Client: The target is an Imm32 family immunity protein from Actinomycetes: MTGGGVVLKLLREDSTGEMELSGTRSELLILVRDLRIGQGEIDMAKISDPSPYGRSLSRIEIRKASGNLRISSSGDGESLEVEGGLESLALLADNIDGFALEADQDDHLHVDYFPEHDYLADGSESLVVCIEGDAPELS

The starting nanobody is: QLQLVESGGGLVQAGGSLRLSCTASGSIYDAGWFRQGPGKEREFVAYISSDGTKTYYADSVKGRFTISRDNAKNTLYLQMNSLKSEDTAVYYCAAGKKGFSAAFVWGKGTRVTVSS

Computed backbone of the complex, before any changes:
Amino acid sequence: MTGGGVVLKLLREDSTGEMELSGTRSELLILVRDLRIGQGEIDMAKISDPSPYGRSLSRIEIRKASGNLRISSSGDGESLEVEGGLESLALLADNIDGFALEADQDDHLHVDYFPEHDYLADGSESLVVCIEGDAPELS
Amino acid sequence: QLQLVESGGGLVQAGGSLRLSCTASGSIYDAGWFRQGPGKEREFVAYISSDGTKTYYADSVKGRFTISRDNAKNTLYLQMNSLKSEDTAVYYCAAGKKGFSAAFVWGKGTRVTVSS
Repeated sequence: MTGGGVVLKLLREDSTGEMELSGTRSELLILVRDLRIGQGEIDMAKISDPSPYGRSLSRIEIRKASGNLRISSSGDGESLEVEGGLESLALLADNIDGFALEADQDDHLHVDYFPEHDYLADGSESLVVCIEGDAPELS
Repeated sequence: QLQLVESGGGLVQAGGSLRLSCTASGSIYDAGWFRQGPGKEREFVAYISSDGTKTYYADSVKGRFTISRDNAKNTLYLQMNSLKSEDTAVYYCAAGKKGFSAAFVWGKGTRVTVSS
């Protein structure tokens, strides 16, 4: 992997709750593994200029629990928390895995709650996943 | 990757109707519409399952909006009736490709403005 060595980044707009997670394919696959395990803590790059977002978060925390996933920021504002049953965590992991395999820098994967969502719990904050770094472009 | 192009937006008077279309570059699994009004958070509008048998709507649009799909044309529709000024927003087509579960790519959006 020649993606420049940066770790995952997470930017958040507190007024809307919108979050953007970005990284190289290999960095996203580390997250995928931890989601499938149902446990993990991943340190992220601290971004000094998070524009157009309001701030950056420093960590992702993954915890196994029951039921559909809750995606939220921690009470101290430093972490993205992802908590839920292993089946729900695996569905999110599968989506990110497939995205990381096929996407380019212009693509965005949106993970937003809606009624009867397959794996997200009501109250989950919106997450956009993006690819960073140089990757071969076929188109 | 799956490309989505929305069309059908425009200026319409309150009480009027508008039909949005979204054409995909390939097969669409499950799909939906989201919207974002000026200065507001984006919000869910409607969802339709891959075979069209399940639909869900935000409470704010129930009875006025209808989501539908034509899988042979890789096209998603949103029929919007009894439009209100509160429906003014950029409307985004959202679709999953085969292999995704309730995770979407979005189009660039089409603007709907409802005047009184």

Consultant: Every structure and binding outcome here is computed rather than measured.

Client: Numbering sequentially along each chain, rank nanobody mutations Y47F and A103R against the starting sequence. Which binds more strongly?

Consultant: The starting sequence, by a wide predicted margin. Its Tyr47 rests against target Phe114, and its small Ala103 against target Asn95 and Leu109. The variant has no reliable placement. Arginine may be too bulky for the alanine's space, though neither mutation is tested alone.

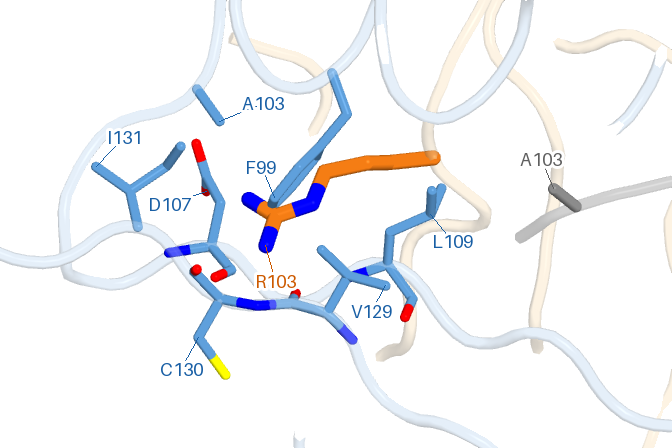
A103R is overlaid on the parent's pose near target Phe99, Asp107 and Leu109, with the old side chain gray, the new one orange and target residues blue. Dashes in these pictures mark polar contacts in a single prediction; only those that persist from model to model count as bonds in the text.

Client: Would Y47W with F104Y be a step backward?

Consultant: Yes, predicted binding worsens sharply. Binder Tyr47 and Phe104 both meet target Phe114, and Phe104 forms a backbone-to-backbone hydrogen bond with target His110. A larger ring and an added hydroxyl might disturb this aromatic cluster, but the variant's position is too uncertain to tell.

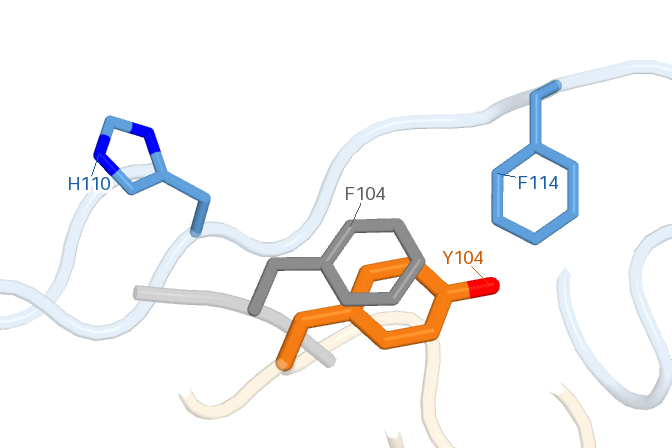
F104Y is shown beside target His110 and Phe114.

Client: Rate G99K with A102G as positive, negative or null for affinity.

Consultant: Strongly negative, the prediction says. Binder Gly99 only grazes target Asn95, while Ala102 nestles among target Phe114, His117 and Asp118. No dependable complex emerges. Replacing one glycine and introducing another could change the shapes this binder loop prefers.

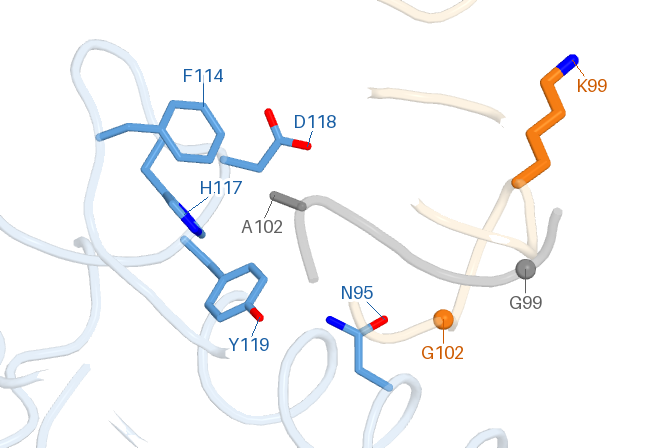
A102G and G99K are overlaid on the parent's pose near target Asn95, Phe114 and His117.

Client: Will the target be bound less tightly after F100T and S101Y?

Consultant: Yes, much less tightly in the model. Binder Phe100 covers target Gly98, Phe99 and Leu109, and Ser101 hydrogen-bonds to target Asn95 and Asp118. The new contacts are uncertain, but threonine offers less hydrophobic surface than phenylalanine, and tyrosine needs more room than serine. Either could hurt.

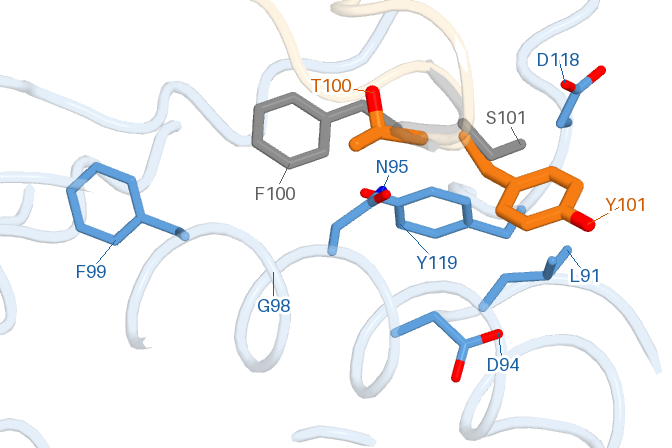
S101Y and F100T appear with target Asn95, Gly98, Phe99 and Asp118.

Client: What happens to binding in the S101T, A102G variant?

Consultant: It is predicted to rise greatly, making this the parent sequence. Binder Thr101 keeps the backbone bond to target Asn95 and adds one to Tyr119. It loses serine's hydrogen bond to target Asp118 but fits against that residue and Leu91. Binder Gly102 gives up alanine's packing, keeps the backbone bond to target His117 and also bonds to Tyr119. Threonine's extra methyl and the new bonds may seat the loop better, though the credit belongs to the pair.

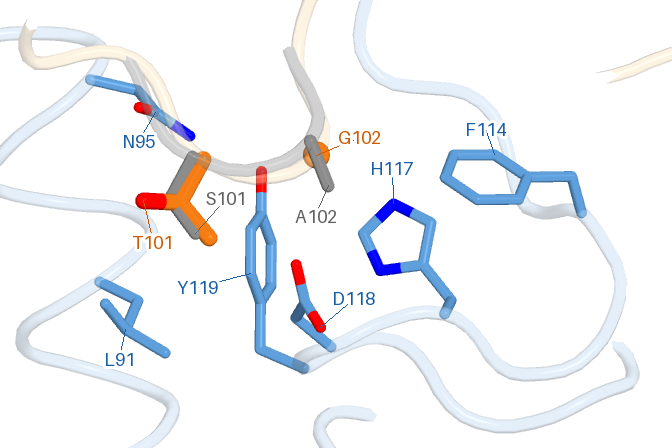
A102G and S101T are shown among target Leu91, Asn95, His117, Asp118 and Tyr119.

Client: How does a variant with Y47R, Y56D and V105T rank against that parent sequence?

Consultant: The parent is expected to bind far more strongly. Its Tyr47 meets target Phe114, its Tyr56 lies against target Pro115 and Glu116, and its Val105 just brushes target His108. The variant cannot be placed reliably. Losing both rings and putting aspartate near a glutamate are plausible costs.

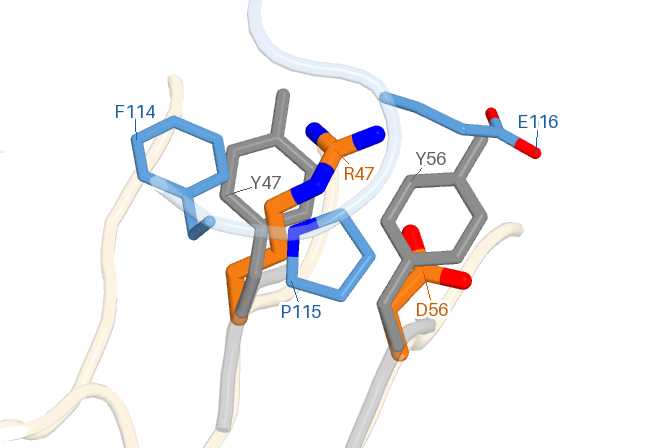
Y47R and Y56D appear beside target Phe114, Pro115 and Glu116.

Client: Would F100Y, T101Q and A103S set the binder back?

Consultant: Yes, modelled binding falls steeply. Binder Tyr100 retains target Leu109 but loses Phe99. Binder Gln101 keeps only the backbone bond to target Asn95, and Gly102 loses its bond to target Tyr119. Binder Ser103 preserves alanine's contacts and adds hydrogen bonds to target Asn95 and Tyr119, which apparently cannot offset the losses.

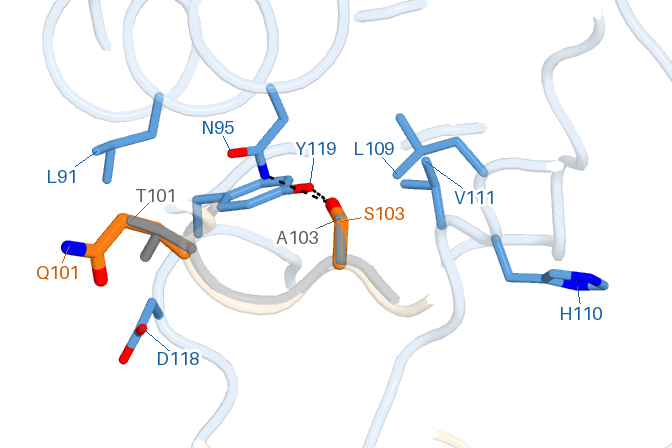
A103S and T101Q are shown with target Asn95, Leu109, Asp118 and Tyr119.

Client: Are T53S, F100W and V105Y together positive, negative or null for affinity?

Consultant: Positive in the prediction, so this becomes the parent sequence. Where valine skimmed target His108, binder Tyr105 reaches target Phe99 and Asp107 and hydrogen-bonds to target Glu102. Binder Lys97 also settles against that glutamate. Binder Trp100 keeps target Phe99 and Leu109, while position 53 has no consistent contact either way. Some contacts disappear, including binder Thr101's with target Leu91. Tyrosine's reach is an attractive explanation, but it isn't isolated.

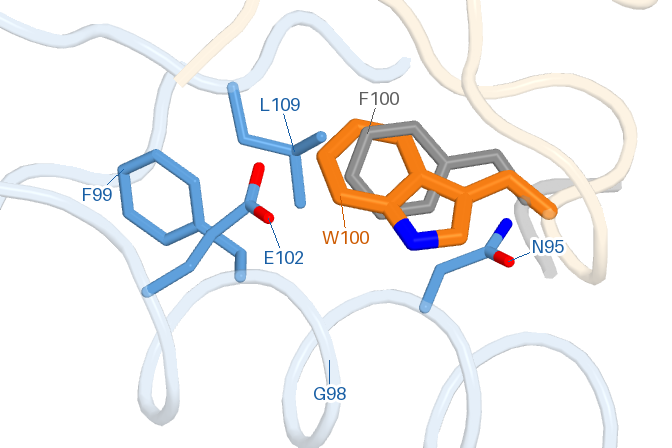
F100W appears among target Gly98, Phe99, Glu102 and Leu109.

Client: Is the target held less tightly after G102A and A103G?

Consultant: Yes, less tightly as modelled. Binder Ala102 gains packing against target Phe114 and His117 but lacks glycine's backbone bond to the latter. Binder Gly103 scarcely reaches target Asn95 and Leu109, where alanine sat snugly. The missing methyl may matter more than the added one.

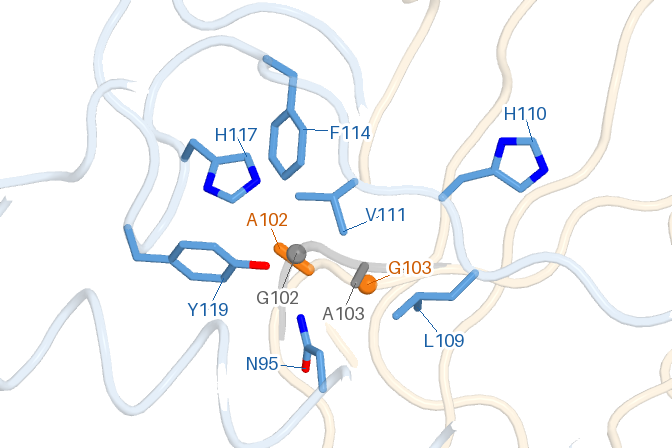
G102A and A103G are shown with target Asn95, Leu109, Phe114 and His117.

Client: What do T101M and F104M do to binding?

Consultant: Predicted binding drops a long way. Binder Met101 still contacts target Asn95 and Asp118 but loses the backbone bond to Tyr119. Binder Met104 keeps phenylalanine's partners, target His110 and Phe114. Flexible side chains may fit less precisely, but the contacts hardly explain so large a fall.

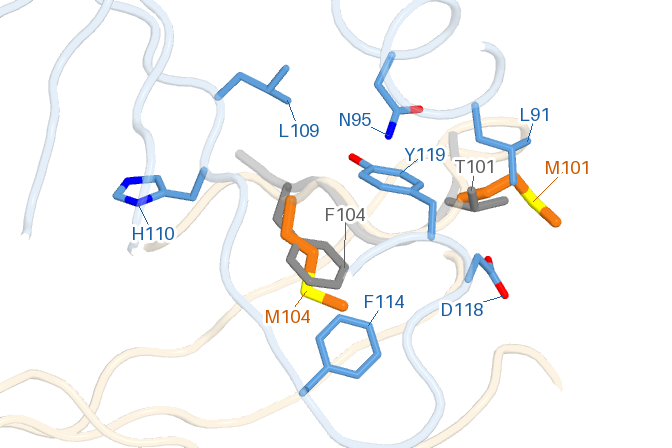
T101M and F104M appear with target Asn95, His110, Phe114 and Asp118.

Client: Rank T101S with Y105V against the parent sequence. Which binds more strongly?

Consultant: The parent, according to the prediction. Binder Ser101 regains a hydrogen bond to target Asp118 but loses threonine's packing there and its bond to target Tyr119. Binder Val105 gives up target Phe99, Glu102 and Asp107. This supports keeping threonine and tyrosine, without separating their contributions.

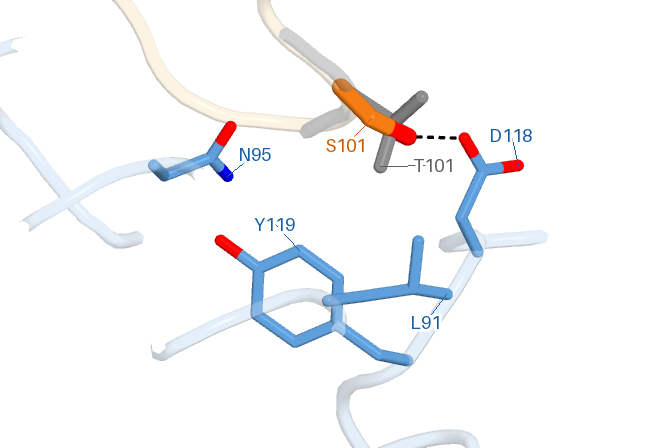
T101S is shown near target Leu91, Asn95, Asp118 and Tyr119.

Client: Would Y47I with G102E be a step backward?

Consultant: No, computed binding more or less stands still, and the parent sequence stays. Binder Ile47 meets target Phe114 as tyrosine did. The binder's new Glu102 lies against target Phe114, His117 and Asp118, hydrogen-bonding to the histidine and the aspartate's backbone. Repulsion from that aspartate, plus the lost bond between binder Thr101 and target Tyr119, may cancel the gains.

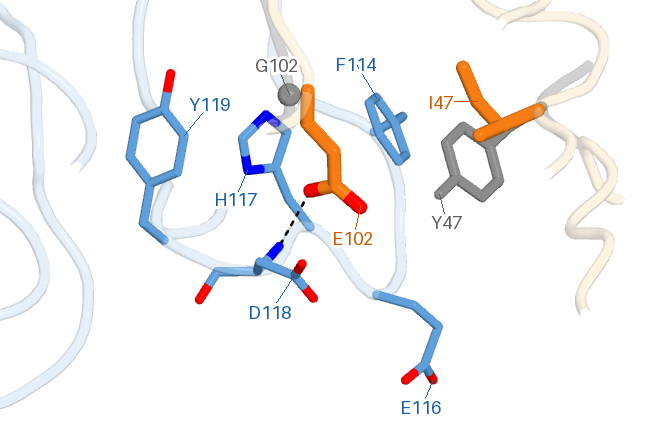
G102E and Y47I appear beside target Phe114, His117 and Asp118.

Client: How would you rate Y47W with G99T for affinity?

Consultant: Strongly negative in the model, with no trustworthy bound arrangement. In the parent, Tyr47 touches target Phe114 and Gly99 sits at the fringe of target Asn95. Both variants so far containing Y47W fare badly, suggesting tryptophan is too large, though each carries another mutation that could be responsible.

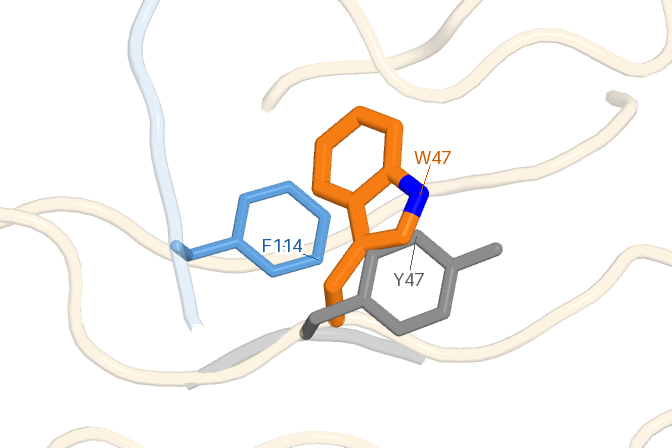
Y47W is shown next to target Phe114.

Client: Will K97Y, W100F and T101L loosen the hold on the target?

Consultant: Yes, the expected hold is far weaker. Binder Lys97 forms a salt bridge with target Glu102, which neutral tyrosine cannot replace. The other mutations shrink the ring facing target Phe99 and Leu109 and enlarge the side chain beside target Asp118. Any could contribute, and the variant's contacts remain unresolved.

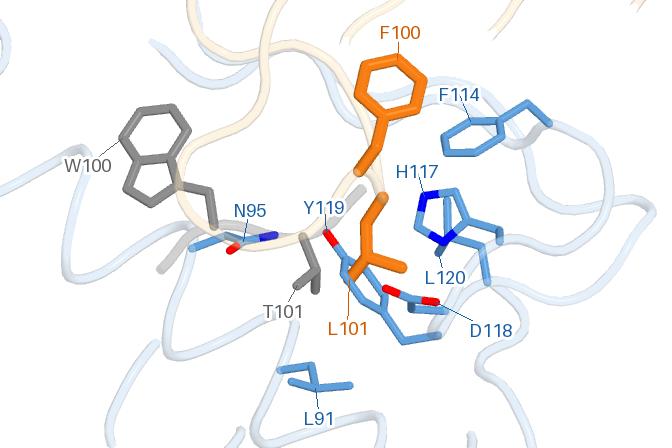
T101L and W100F are overlaid on the parent's pose near target Leu91, Asn95, Asp118 and Tyr119.

Client: What happens to binding with K97R, G102V and Y105K?

Consultant: It is predicted to fall sharply. Binder Arg97 keeps the salt bridge to target Glu102, and binder Lys105 trades tyrosine's contacts for a bridge to target Asp107. Binder Val102 leaves target His117 for Leu91, Leu92, Asn95 and Tyr119, while binder Phe104 loses target Phe114. The loop seems to shift, perhaps to accommodate branched valine, at the expense of aromatic packing.

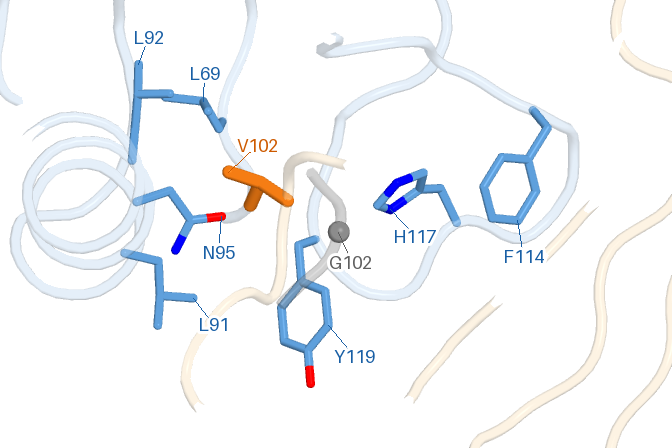
G102V appears among target Leu91, Leu92, Asn95, His117 and Tyr119.

Client: Which binds more strongly, the W100Y, T101Q variant or the parent sequence?

Consultant: The parent is predicted to be stronger. Binder Tyr100 keeps target Leu109 and hydrogen-bonds to target Glu102 and the Phe99 backbone, but loses tryptophan's packing against that phenylalanine. Binder Gln101 loses target Asp118 and Tyr119, although Gly102 picks up a bond to the latter. Again, added hydrogen bonds seem not to repay lost packing.

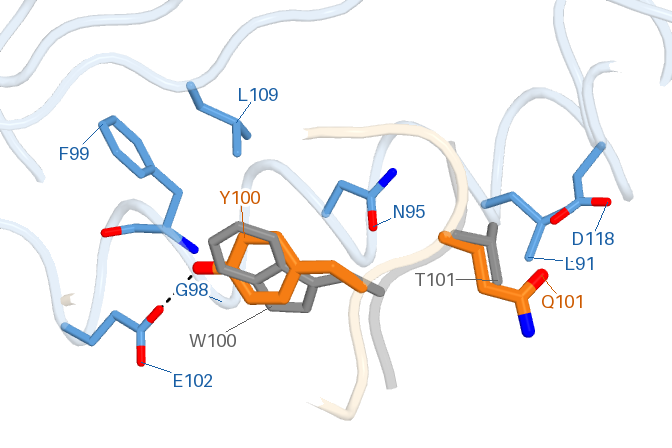
W100Y and T101Q are shown with target Asn95, Phe99, Glu102 and Leu109.

Client: Would Y47E with F104L be a setback?

Consultant: Yes, a large one for predicted binding. Binder Tyr47 and Phe104 both lean on target Phe114, and the variant finds no convincing position. Glutamate brings charge to a hydrophobic contact on an acidic loop, and leucine lacks a flat ring, so both are plausible causes.

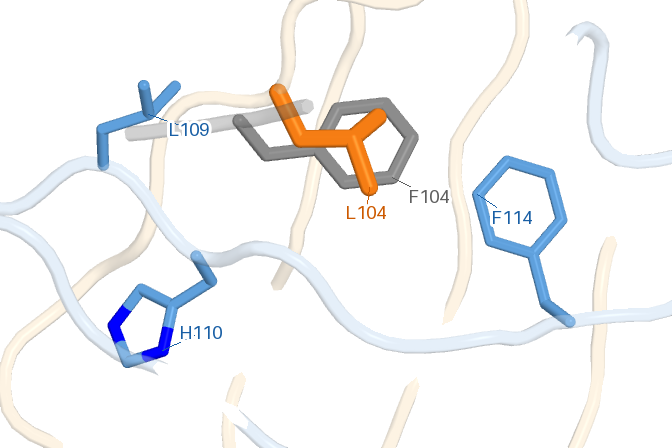
F104L appears beside target Leu109, His110 and Phe114.

Client: Rate K97R with G102A: positive, negative or null?

Consultant: Positive for predicted affinity, and both mutations are kept. Binder Arg97 preserves lysine's packing and salt bridge with target Glu102. Binder Ala102 retains the backbone bond to target His117 and now fits against it and Phe114. Binder Trp100 gains target Gly98 and binder Tyr105 settles against target Glu102, although binder Thr101 loses its bond to target Tyr119. Closer packing may explain the gain. G102A fares worse alongside A103G, so the accompanying mutation matters.

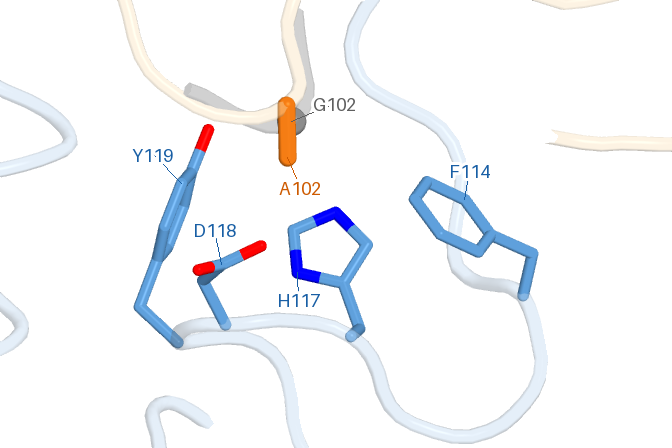
G102A is shown with target Phe114, His117, Asp118 and Tyr119.

Client: Which design ranks best overall?

Consultant: The one carrying T53S, K97R, F100W, S101T and V105Y, with position 102 back at alanine. Its interface is confidently modelled, and its predicted binding is far better than the start's.

Its sequence is: QLQLVESGGGLVQAGGSLRLSCTASGSIYDAGWFRQGPGKEREFVAYISSDGSKTYYADSVKGRFTISRDNAKNTLYLQMNSLKSEDTAVYYCAAGRKGWTAAFYWGKGTRVTVSS

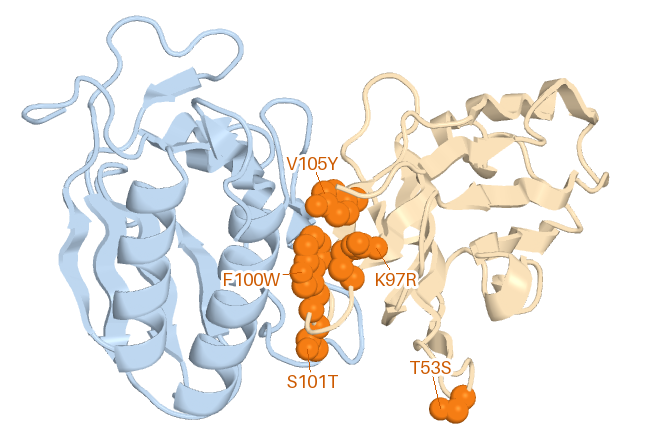
The whole final complex shows the target in pale blue and the binder in pale orange, with side chains that differ from the start as orange spheres.

Client: What does this target want from a binder?

Consultant: The predictions favor a closely fitted loop across binder positions 97 to 105. That means a positive side chain at 97 for target Glu102, a large aromatic at 100 over target Gly98, Phe99 and Leu109, and tyrosine at 105 to combine packing with a hydrogen bond to target Glu102. Between them, compact residues do best: threonine at 101 and alanine at 102, whose backbones bond to target Asn95 and His117 respectively, and alanine at 103 against target Leu109.

They also favor hydrophobic cover for target Phe114 from binder Phe44, Tyr47 and Phe104, with the last also bonded through its backbone to target His110. Isoleucine at binder position 47 with glutamate at 102 appears tolerated.

The predictions disfavor variants with charge or tryptophan at binder position 47, long or bulky side chains at 101, valine at 102, or replacements for Gly99, Ala103 and Phe104. Because those mutations all come in combinations, each warning is an inference.